# Side-chain changes in a minibinder against a Nocardia methyltransferase

The target was 3-demethylubiquinone-9 3-methyltransferase from Nocardia, or possibly one domain of it, and the binder was an 88-residue minibinder.

Target sequence: MRDPYWNHNTHYHPWLLAQLPATADTALDIGCGDGLLARKLARHCPSVLGVDIDAPVLAGAAPAPNVTYRQADFRYLTGTFDYVTAVATLHHVPVDEGLTALRRLVAPGGTLAVVGLWSMSLRADYDYLLRYPLIRAVDLLYRKSDPPAPTHDPEETLDDIRRSAAEILPGATIRKRLLWRYTLLWHRPASG

Starting binder sequence: SFSIDDVLEELSHVDFNKKQLKFLIKSSKAYSKLLKKNLKKVENGDMDASVLFDPDDFSEDDVIKILKKYIKQEAMFIDYFKKELKKL

A model of the two together, with the target as the first chain:
């Protein structure tokens, strides 16, 4: 079934789905919104919990048999999950606090995948200006649209996020992506 | 800066048709021509590098290196789109 909409976040759903471990029994989607990614994960994972702090956005989430939706702030959520995703959510909190909370939610041997935003500057991120023709071509092909949701401007730079991740999530990889996002991938050691 | 391999991997998830690929090739060639024109103007002294980038952050040598880098990268995108067009 084709997605009902496309935007700079759903563009990365193929990458997020590719990171789902074949052996994962549980997945957590943080900032799940209307549940689109959570329902995609549920096709390949027996149990998916979608959480979002915004109750109105969750009210529009379509049901699925192995997906549970809950209003929650992930910083206070308990339990551990084999696969944890967070899309356009981490920048709503201080990055050290957010990554610490995410780390706690990943089961030993589990995987964390983040698609995030950072505070851009011309000095650090001029490469986006030079790639703007390609970015606009992709935007025009897909007719970007967004479901209604609260927004928050990011306050940390990509260097801030990299420094925090190096301390809190040793071995995490962080990559700049074409459509104004970074991806973070972290595999939690089985013994830690 | 972007990893070109990461950008190409990202684009591999996009189902371009023939018309879109031809447009992207044409657009990338035009952008490459613009980058080469600006590089020549800066190297020849016909345009100050500060027209393109803030001199507080970027020296003339920085601007020349950036333009050369992006010209090289545009050639890689053109090659990629041509290969994808051949598959169709």
């Amino acid at each position: 079934m084709r997605d009902p909409y496309w935007n700079h976040n759903t563009h990365y759903h193929p990458w997020l789905l590719a990171q789902l471990p074949a052996t994962a029994d549980t997945a957590l989607d943080i900032g799940c919104g209307d549940g689109l990614l959570a329902r995609k994960l549920a096709r390949h994972c027996p149990s998916v919990l979608g959480v979002d702090i915004d109750a109105p956005v969750l009210a529009g989430a379509a049901p699925a048999p192995n997906v549970t939706y809950r209003q929650a702030d992930f910083r206070y959520l308990t339990g551990t999950f084999d696969y944890v995703t967070a899309v356009a959510t981490l920048h709503h909190v201080p990055v050290d606090e957010g990554l610490t909370a995410l780390r706690r939610l990943v089961a030993p041997g589990g995987t964390l995948a983040v698609v995030g935003l950072w505070s851009m500057s011309l000095r650090a991120d001029y490469d986006y200006l030079l790639r703007y023709p390609l970015i606009r071509a992709v935007d025009l092909l897909y007719r970007k649209s967004d479901p209604p949701a609260p927004t928050h401007d990011p306050e940390e730079t990509l260097d801030d996020i990299r420094r925090s991740a190096a301390e809190i999530l040793p071995g995490a990889t962080i990559r700049k992506r074409l459509l104004w996002r970074y991806t973070l991938l972290w595999h939690r050691p089985a013994s830690g | 800066s972007f990893s070109i391999d990461d950008v190409l991997e990202e684009l591999s998830h996009v189902d371009f048709n023939k018309k879109q690929l031809k447009f992207l090739i044409k657009s990338s060639k035009a952008y490459s021509k613009l980058l080469k024109k600006n590089l020549k103007k800066v190297e020849n002294g016909d345009m100050d590098a500060s027209v393109l980038f803030d001199p507080d952050d970027f020296s003339e040598d920085d601007v020349i290196k950036i333009l050369k880098k992006y010209i090289k990268q545009e050639a890689m995108f053109i090659d990629y789109f041509k290969k994808e067009l051949k598959k169709l």

All structures and outcomes described here were computed by a predictive model, not measured, and real binding may differ.

## The site

Much of the site lay along a helical stretch of the target from Y126 to Y142, where the hydrophobic L130, P133, L134, V138 and L141 accompanied the charged D127 and R131. The target's W6, H11, Y12, P14 and W15 formed a second patch, and a strand and loop running from R175 to L179 formed a third.

In the starting design, binder helix 1 met the two smaller patches, while helices 2 and 3 and the connecting loops lay against the helical stretch. Each step was made on, and compared with, the working design, meaning the best-ranked variant up to that point.

## Step 1: Y70F

Binder Y70, in helix 3, rested against target D127, L130 and R131. With Y70F, predicted binding came out far weaker than for the working design.

The variant could not be placed reliably on the target, so its contacts were unknown. Since phenylalanine lacks only the hydroxyl, that group presumably mattered, although no hydrogen bond to the target had been seen for it. Tyrosine stayed.

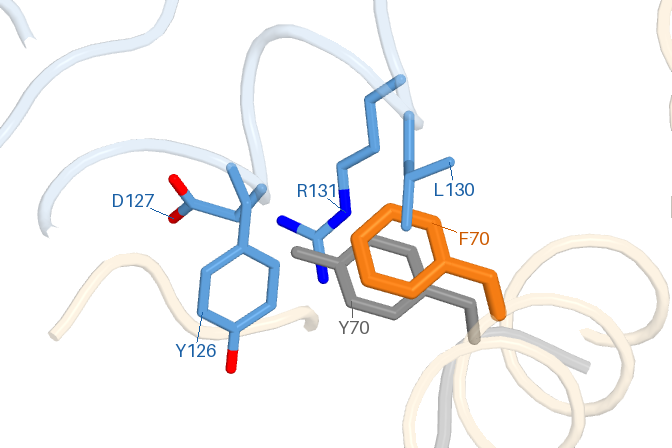
Binder Y70F beside target Y126, D127, L130 and R131, with the old side chain in gray, the new one in orange and target residues in blue. These views use one predicted model apiece and draw its polar contacts as dashes; a bond that most other predictions lack is treated as absent in the text.

## Step 2: F16Y+E74V

Binder F16, in the loop after helix 1, touched target L141, and binder E74, in helix 3, formed a salt bridge with target R131. The F16Y+E74V variant's modelled grip on the target was far looser than before.

No dependable pose emerged. Valine could not preserve the charge pair, and tyrosine brought a polar group to a hydrophobic contact. Either might have been responsible, and neither was kept.

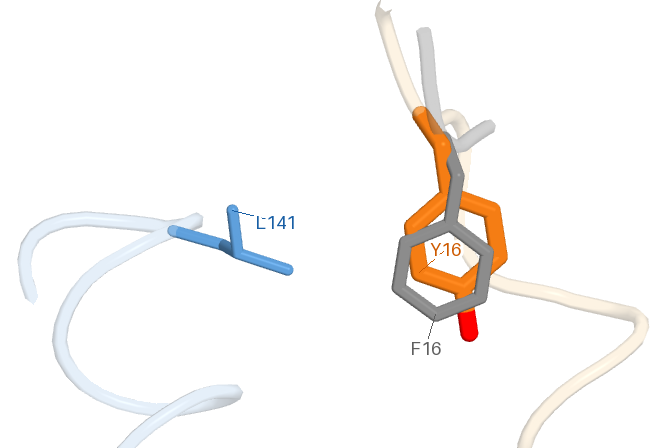
Binder F16Y beside target L141.

## Step 3: F16W

F16W enlarged the binder loop residue that leaned on target L141. With tryptophan present, the binder's hold was expected to loosen greatly.

The binding geometry was again uncertain. A plausible reading was that the larger indole did not fit the space occupied by the phenyl ring, and the change was dropped.

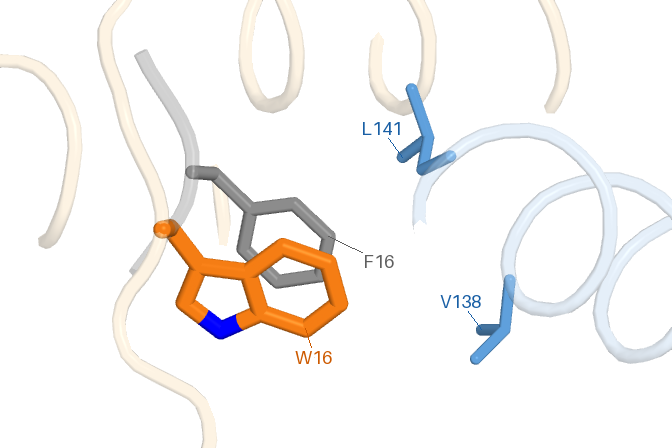
Binder F16W beside target V138 and L141.

## Step 4: Q73D

Binder Q73, in helix 3, lay against target R131 and hydrogen-bonded to it. With Q73D, the binder was predicted to hold the target about as firmly.

Aspartate stayed against R131 and replaced the hydrogen bond with a salt bridge. The arginine apparently accepted either partner, perhaps because the cost of stripping water from a charge offset the added attraction. The working design kept glutamine.

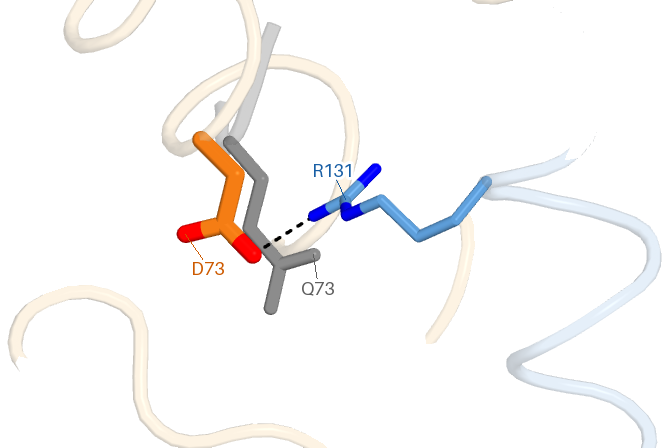
Binder Q73D beside target R131.

## Step 5: Y31F

Binder Y31, in helix 2, touched target L130 and P133 and hydrogen-bonded to the L130 backbone. The computed consequence of Y31F was weakened binding.

There was no trustworthy structure to inspect, but a phenylalanine side chain cannot make that hydrogen bond. The hydroxyl had probably helped fix the ring against the target helix, and it was retained.

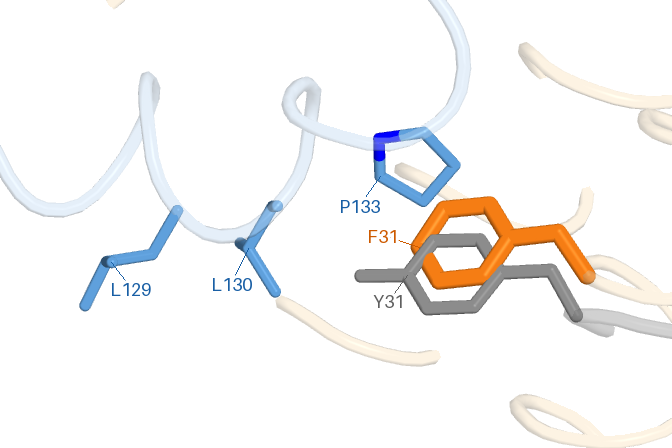
Binder Y31F beside target L129, L130 and P133.

## Step 6: V7L

Binder V7, in helix 1, made a hydrophobic contact with target L178. With V7L, modelled binding came out about equal to that of the working design.

Leucine met the same L178, while binder Y31 lost contact with target P133. The position seemed to tolerate a longer aliphatic chain without offering it a new partner, and the change was not carried forward.

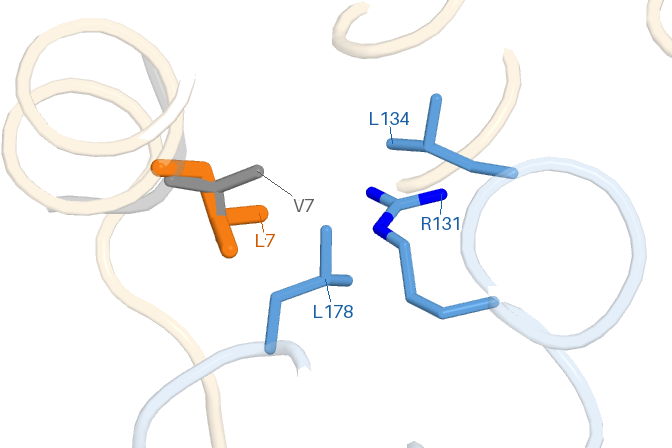
Binder V7L beside target R131, L134 and L178.

## Step 7: I66V+Y70H

In binder helix 3, I66 touched target Y126, and Y70 lay across target D127, L130 and R131. The I66V+Y70H variant's predicted grip was much looser than before.

The complex was too uncertain to interpret. Both replacements were smaller and might have left gaps against the target helix. Step 1 made position 70 a suspect, but a cost from I66V could not be excluded. Both were discarded.

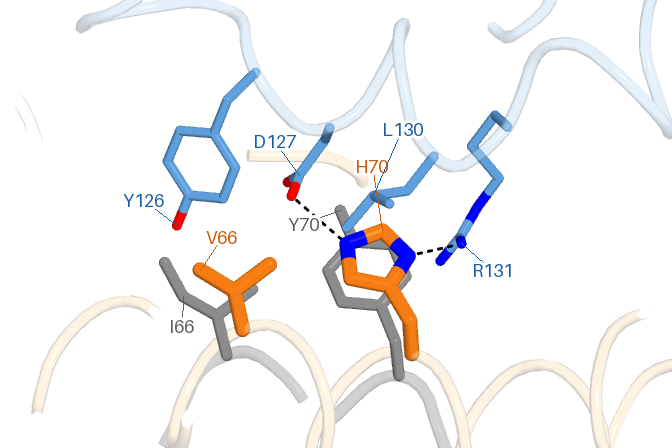
Binder Y70H and I66V beside target Y126, D127, L130 and R131.

## Step 8: V14F

Binder V14, in the loop just past helix 1, reached only target Y142. With V14F in place, the binder's hold was expected to tighten.

The phenyl ring touched target W6, H11 and V138 as well as Y142. It probably filled a space between the N-terminal patch and the helical stretch that valine was too short to occupy. Elsewhere, the backbone of binder D15 gained a hydrogen bond to target Y142, and binder F81 met target L134. Binder F2 lost its backbone hydrogen bond to target D127, and binder Q73 its packing against target R131. V14F entered the working design.

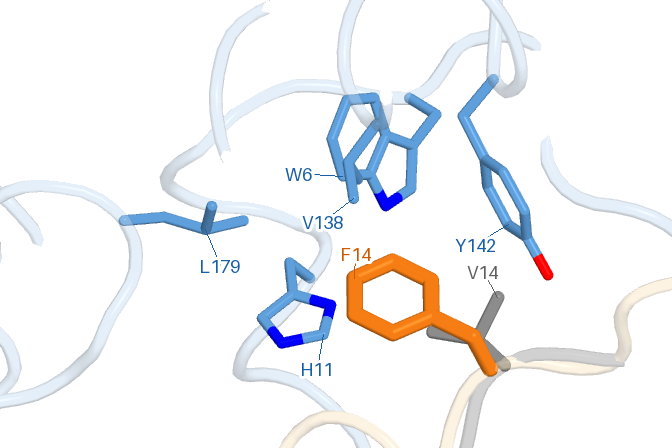
Binder V14F among target W6, H11, V138, Y142 and L179.

## Step 9: H13Y

Binder H13, in helix 1, had touched target P14 at the start but had no consistent partner in the working design. With H13Y, the binder held the target more firmly in the prediction.

Tyrosine settled against target H11, P14 and W15. Aromatic rings pack well on proline and on other rings, so the larger side chain likely made better use of this patch. H13Y was carried forward alongside V14F.

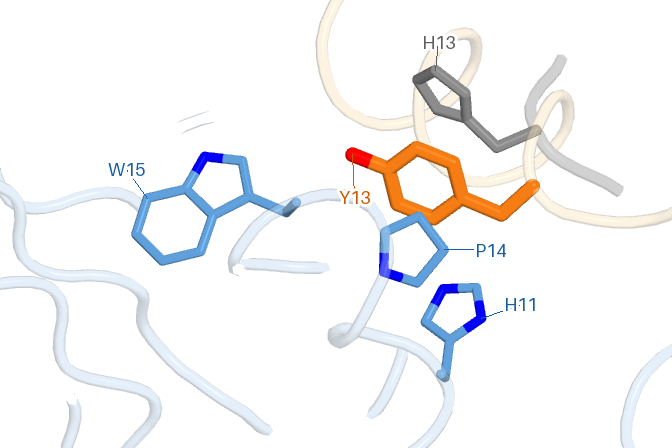
Binder H13Y beside target H11, P14 and W15.

## Step 10: E10M

Binder E10, in helix 1, hydrogen-bonded to target H11, Y12 and the backbone of L178, while lying against Y12, R177 and L178. The predicted consequence of E10M was greatly weakened binding.

No reliable arrangement of the two proteins was found. Methionine has a similar reach to glutamate but no carboxylate, so the likely cause was loss of a polar network linking two patches of the target. The change was rejected.

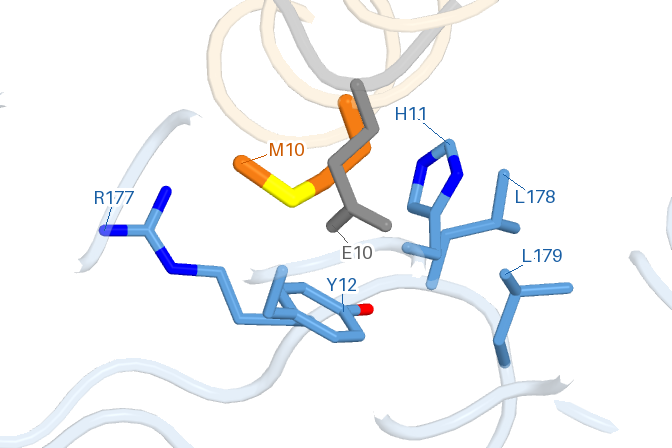
Binder E10M among target H11, Y12, R177, L178 and L179.

## Step 11: E10D+F77I

This step shortened binder E10, the partner of target H11, Y12, R177 and L178, and replaced binder F77, which reached from helix 3 to target R131 and L134. With E10D+F77I, computed binding came out far stronger than for the working design.

Binder D10 preserved the packing and the hydrogen bonds to target Y12 and the L178 backbone, bonded to target H11 through its own backbone, and added a salt bridge with target R177. Binder D6 gave up its own bridge to that arginine, and binder Q20 gained a hydrogen bond to the backbone of target L141. The new I77 only grazed target R131 and L134.

The shorter acid may have fitted the polar site better, but neither change was tested alone, so the gain belonged to the pair. Both joined the working design.

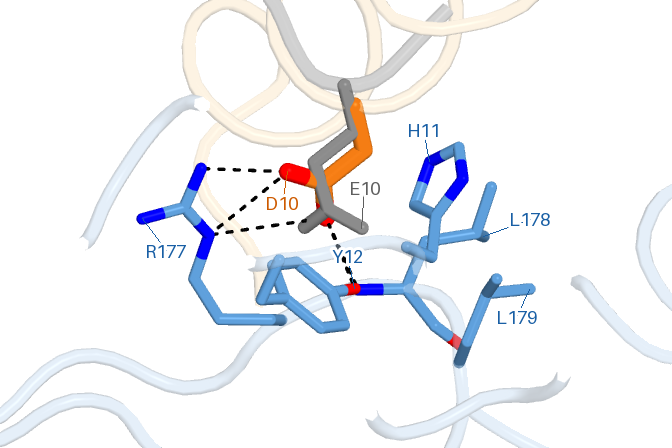
Binder E10D among target H11, Y12, R177, L178 and L179.

## Step 12: Y31I+D57S

Binder Y31 touched target L130 and P133 and bonded to the L130 backbone, while the binder's loop residue D57 formed a salt bridge with target R123. The Y31I+D57S variant's modelled grip was looser than before.

Isoleucine retained only the P133 contact, and serine scarcely reached R123. Each change removed a polar interaction, so both could have contributed, and the loss at position 31 echoed step 5. Neither was adopted.

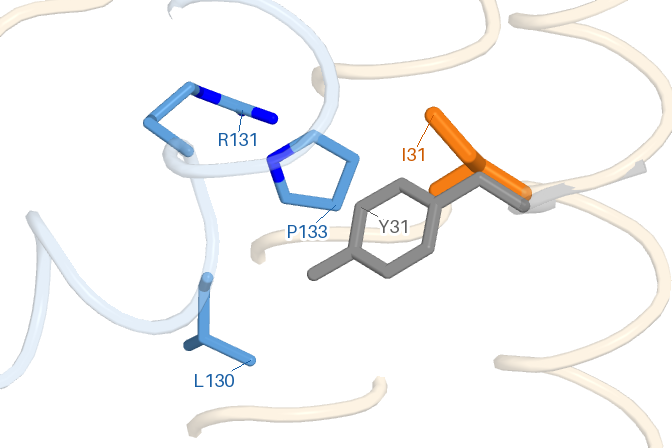
Binder Y31I beside target L130, R131 and P133.

## Step 13: L24F

Binder L24, in helix 2, rested on target L141. Once L24F was present, the binder's hold was expected to loosen.

The ring reached target L134, A137 and V138 in addition to L141, but other contacts gave way. Binder Q20 lost its hydrogen bond to the L141 backbone, binder F23 left L141, and binder F81 left L134. The extra bulk may have wedged these residues away from the target, and leucine was kept.

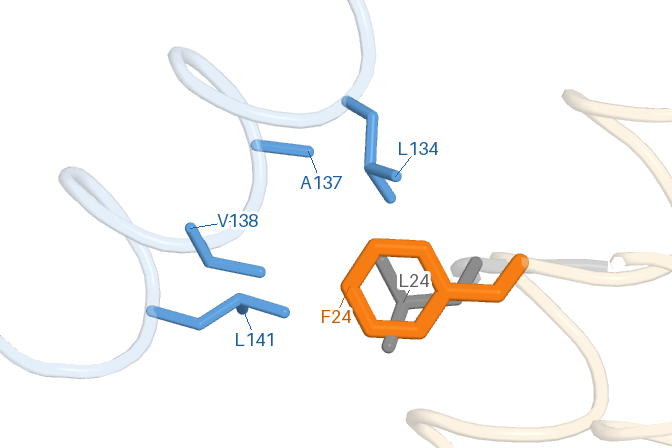
Binder L24F beside target L134, A137, V138 and L141.

## Step 14: L11F+Y70F

Binder L11, in helix 1, touched target L134 and L178, and binder Y70 still covered target D127, L130 and R131. With L11F+Y70F, the binder was predicted to hold the target far less firmly.

Both new rings kept their predecessors' partners. Binder V7 lost target L178, whereas binder D10 gained a hydrogen bond to target H11 and binder I77 closed on target L134. These contacts did not explain so large a decline. The missing hydroxyl was a likely contributor, given step 1, though crowding at position 11 was also possible. The pair was set aside.

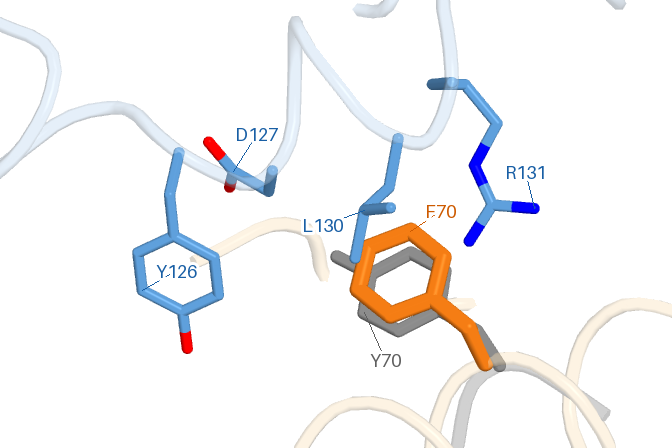
Binder Y70F beside target Y126, D127, L130 and R131.

## Step 15: L11M+F14V

Binder L11 lay against target L134 and L178, and binder F14 against target W6, H11, V138 and Y142. The modelled consequence of L11M+F14V was weakened binding.

Valine again reached only Y142, while methionine kept L134 and exchanged L178 for V138. Among several nearby shifts, binder V7 also lost target L178. Removal of the ring was a plausible cause, in line with step 8, but the share due to L11M was unknown. The working design was unchanged.

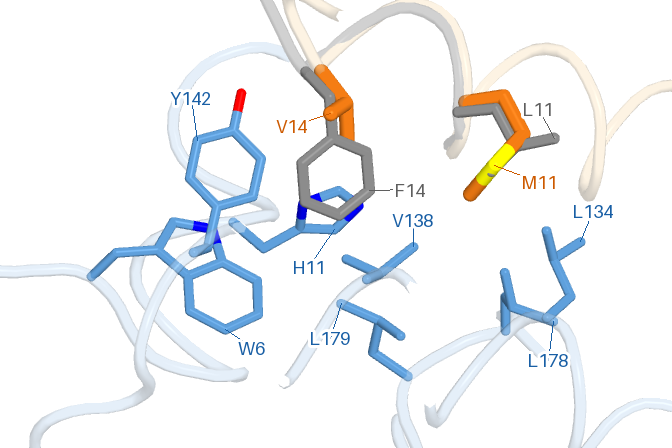
Binder F14V and L11M among target W6, H11, L134, V138, Y142, L178 and L179.

## Step 16: S27V

Binder S27, in helix 2, made no lasting contact with the target. With S27V, predicted binding came out about level with that of the working design.

Valine brushed target P133 and A137, and binder Q20 lost its hydrogen bond to the backbone of target L141. The added hydrophobic contact was apparently too light to give a net benefit, and serine remained.

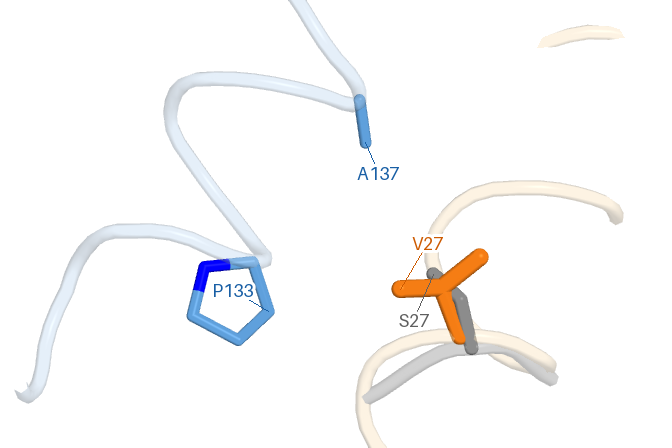
Binder S27V beside target P133 and A137.

## Step 17: D10F+Y70Q

Binder D10 held the polar network with target H11, Y12, R177 and L178, and binder Y70 rested on target D127, L130 and R131. The D10F+Y70Q variant's computed grip was far looser than before.

Phenylalanine touched target H11, V138, L178 and L179 but made none of the acid's hydrogen bonds or its salt bridge. Glutamine hardly reached L130 and R131. Both positions had been sensitive to single changes, so each probably contributed, and neither change was kept.

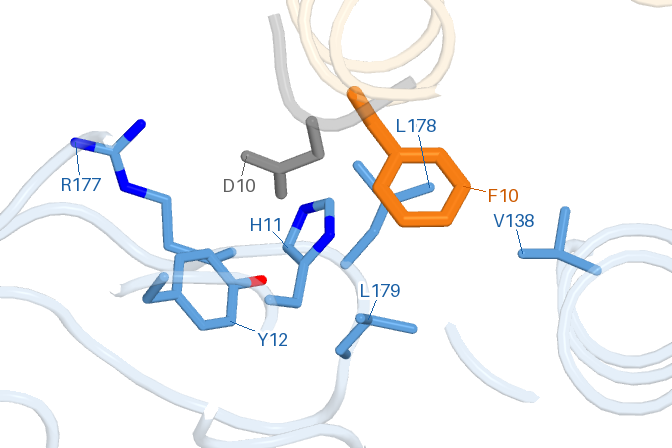
Binder D10F among target H11, Y12, V138, R177, L178 and L179.

## The resulting design: E10D+H13Y+V14F+F77I

The best variant overall was the working design reached in step 11. Its predicted binding was far stronger than that of the starting design, and its interface was modelled with confidence.

Final binder sequence: SFSIDDVLEDLSYFDFNKKQLKFLIKSSKAYSKLLKKNLKKVENGDMDASVLFDPDDFSEDDVIKILKKYIKQEAMIIDYFKKELKKL

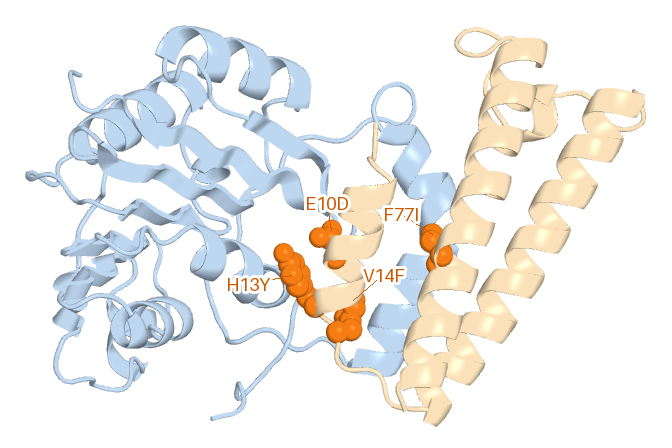
The whole final complex, with the target in pale blue, the binder in pale orange and the side chains changed by E10D+H13Y+V14F+F77I as orange spheres.

## What the target wanted from a binder

The predictions favored an acid at binder position 10, engaging target H11, Y12, R177 and the L178 backbone. Aspartate ranked best, though it was introduced only together with isoleucine at binder position 77. They also favored two aromatic side chains nearby: tyrosine at 13 against target H11, P14 and W15, and phenylalanine at 14 among target W6, H11, V138 and Y142.

Along the target's helical stretch, the favored binder kept tyrosines at 31 and 70, hydroxyls included, with phenylalanine at 16 and leucine at 24. It also retained salt bridges from D57 and E74 to target R123 and R131 respectively, although their separate worth was not established. Binder F2 made broad contacts but was never varied. Positions 7, 27 and 73 tolerated the modest changes tried without gaining from them.

The predictions argued against replacing the acid at 10 with a hydrophobic residue, giving up tyrosine at 31 or 70, and adding bulk at 16 or 24. A larger ring was favored where it appeared to fill unused space, but at 24, where its new contacts came at the expense of others, predicted binding fell.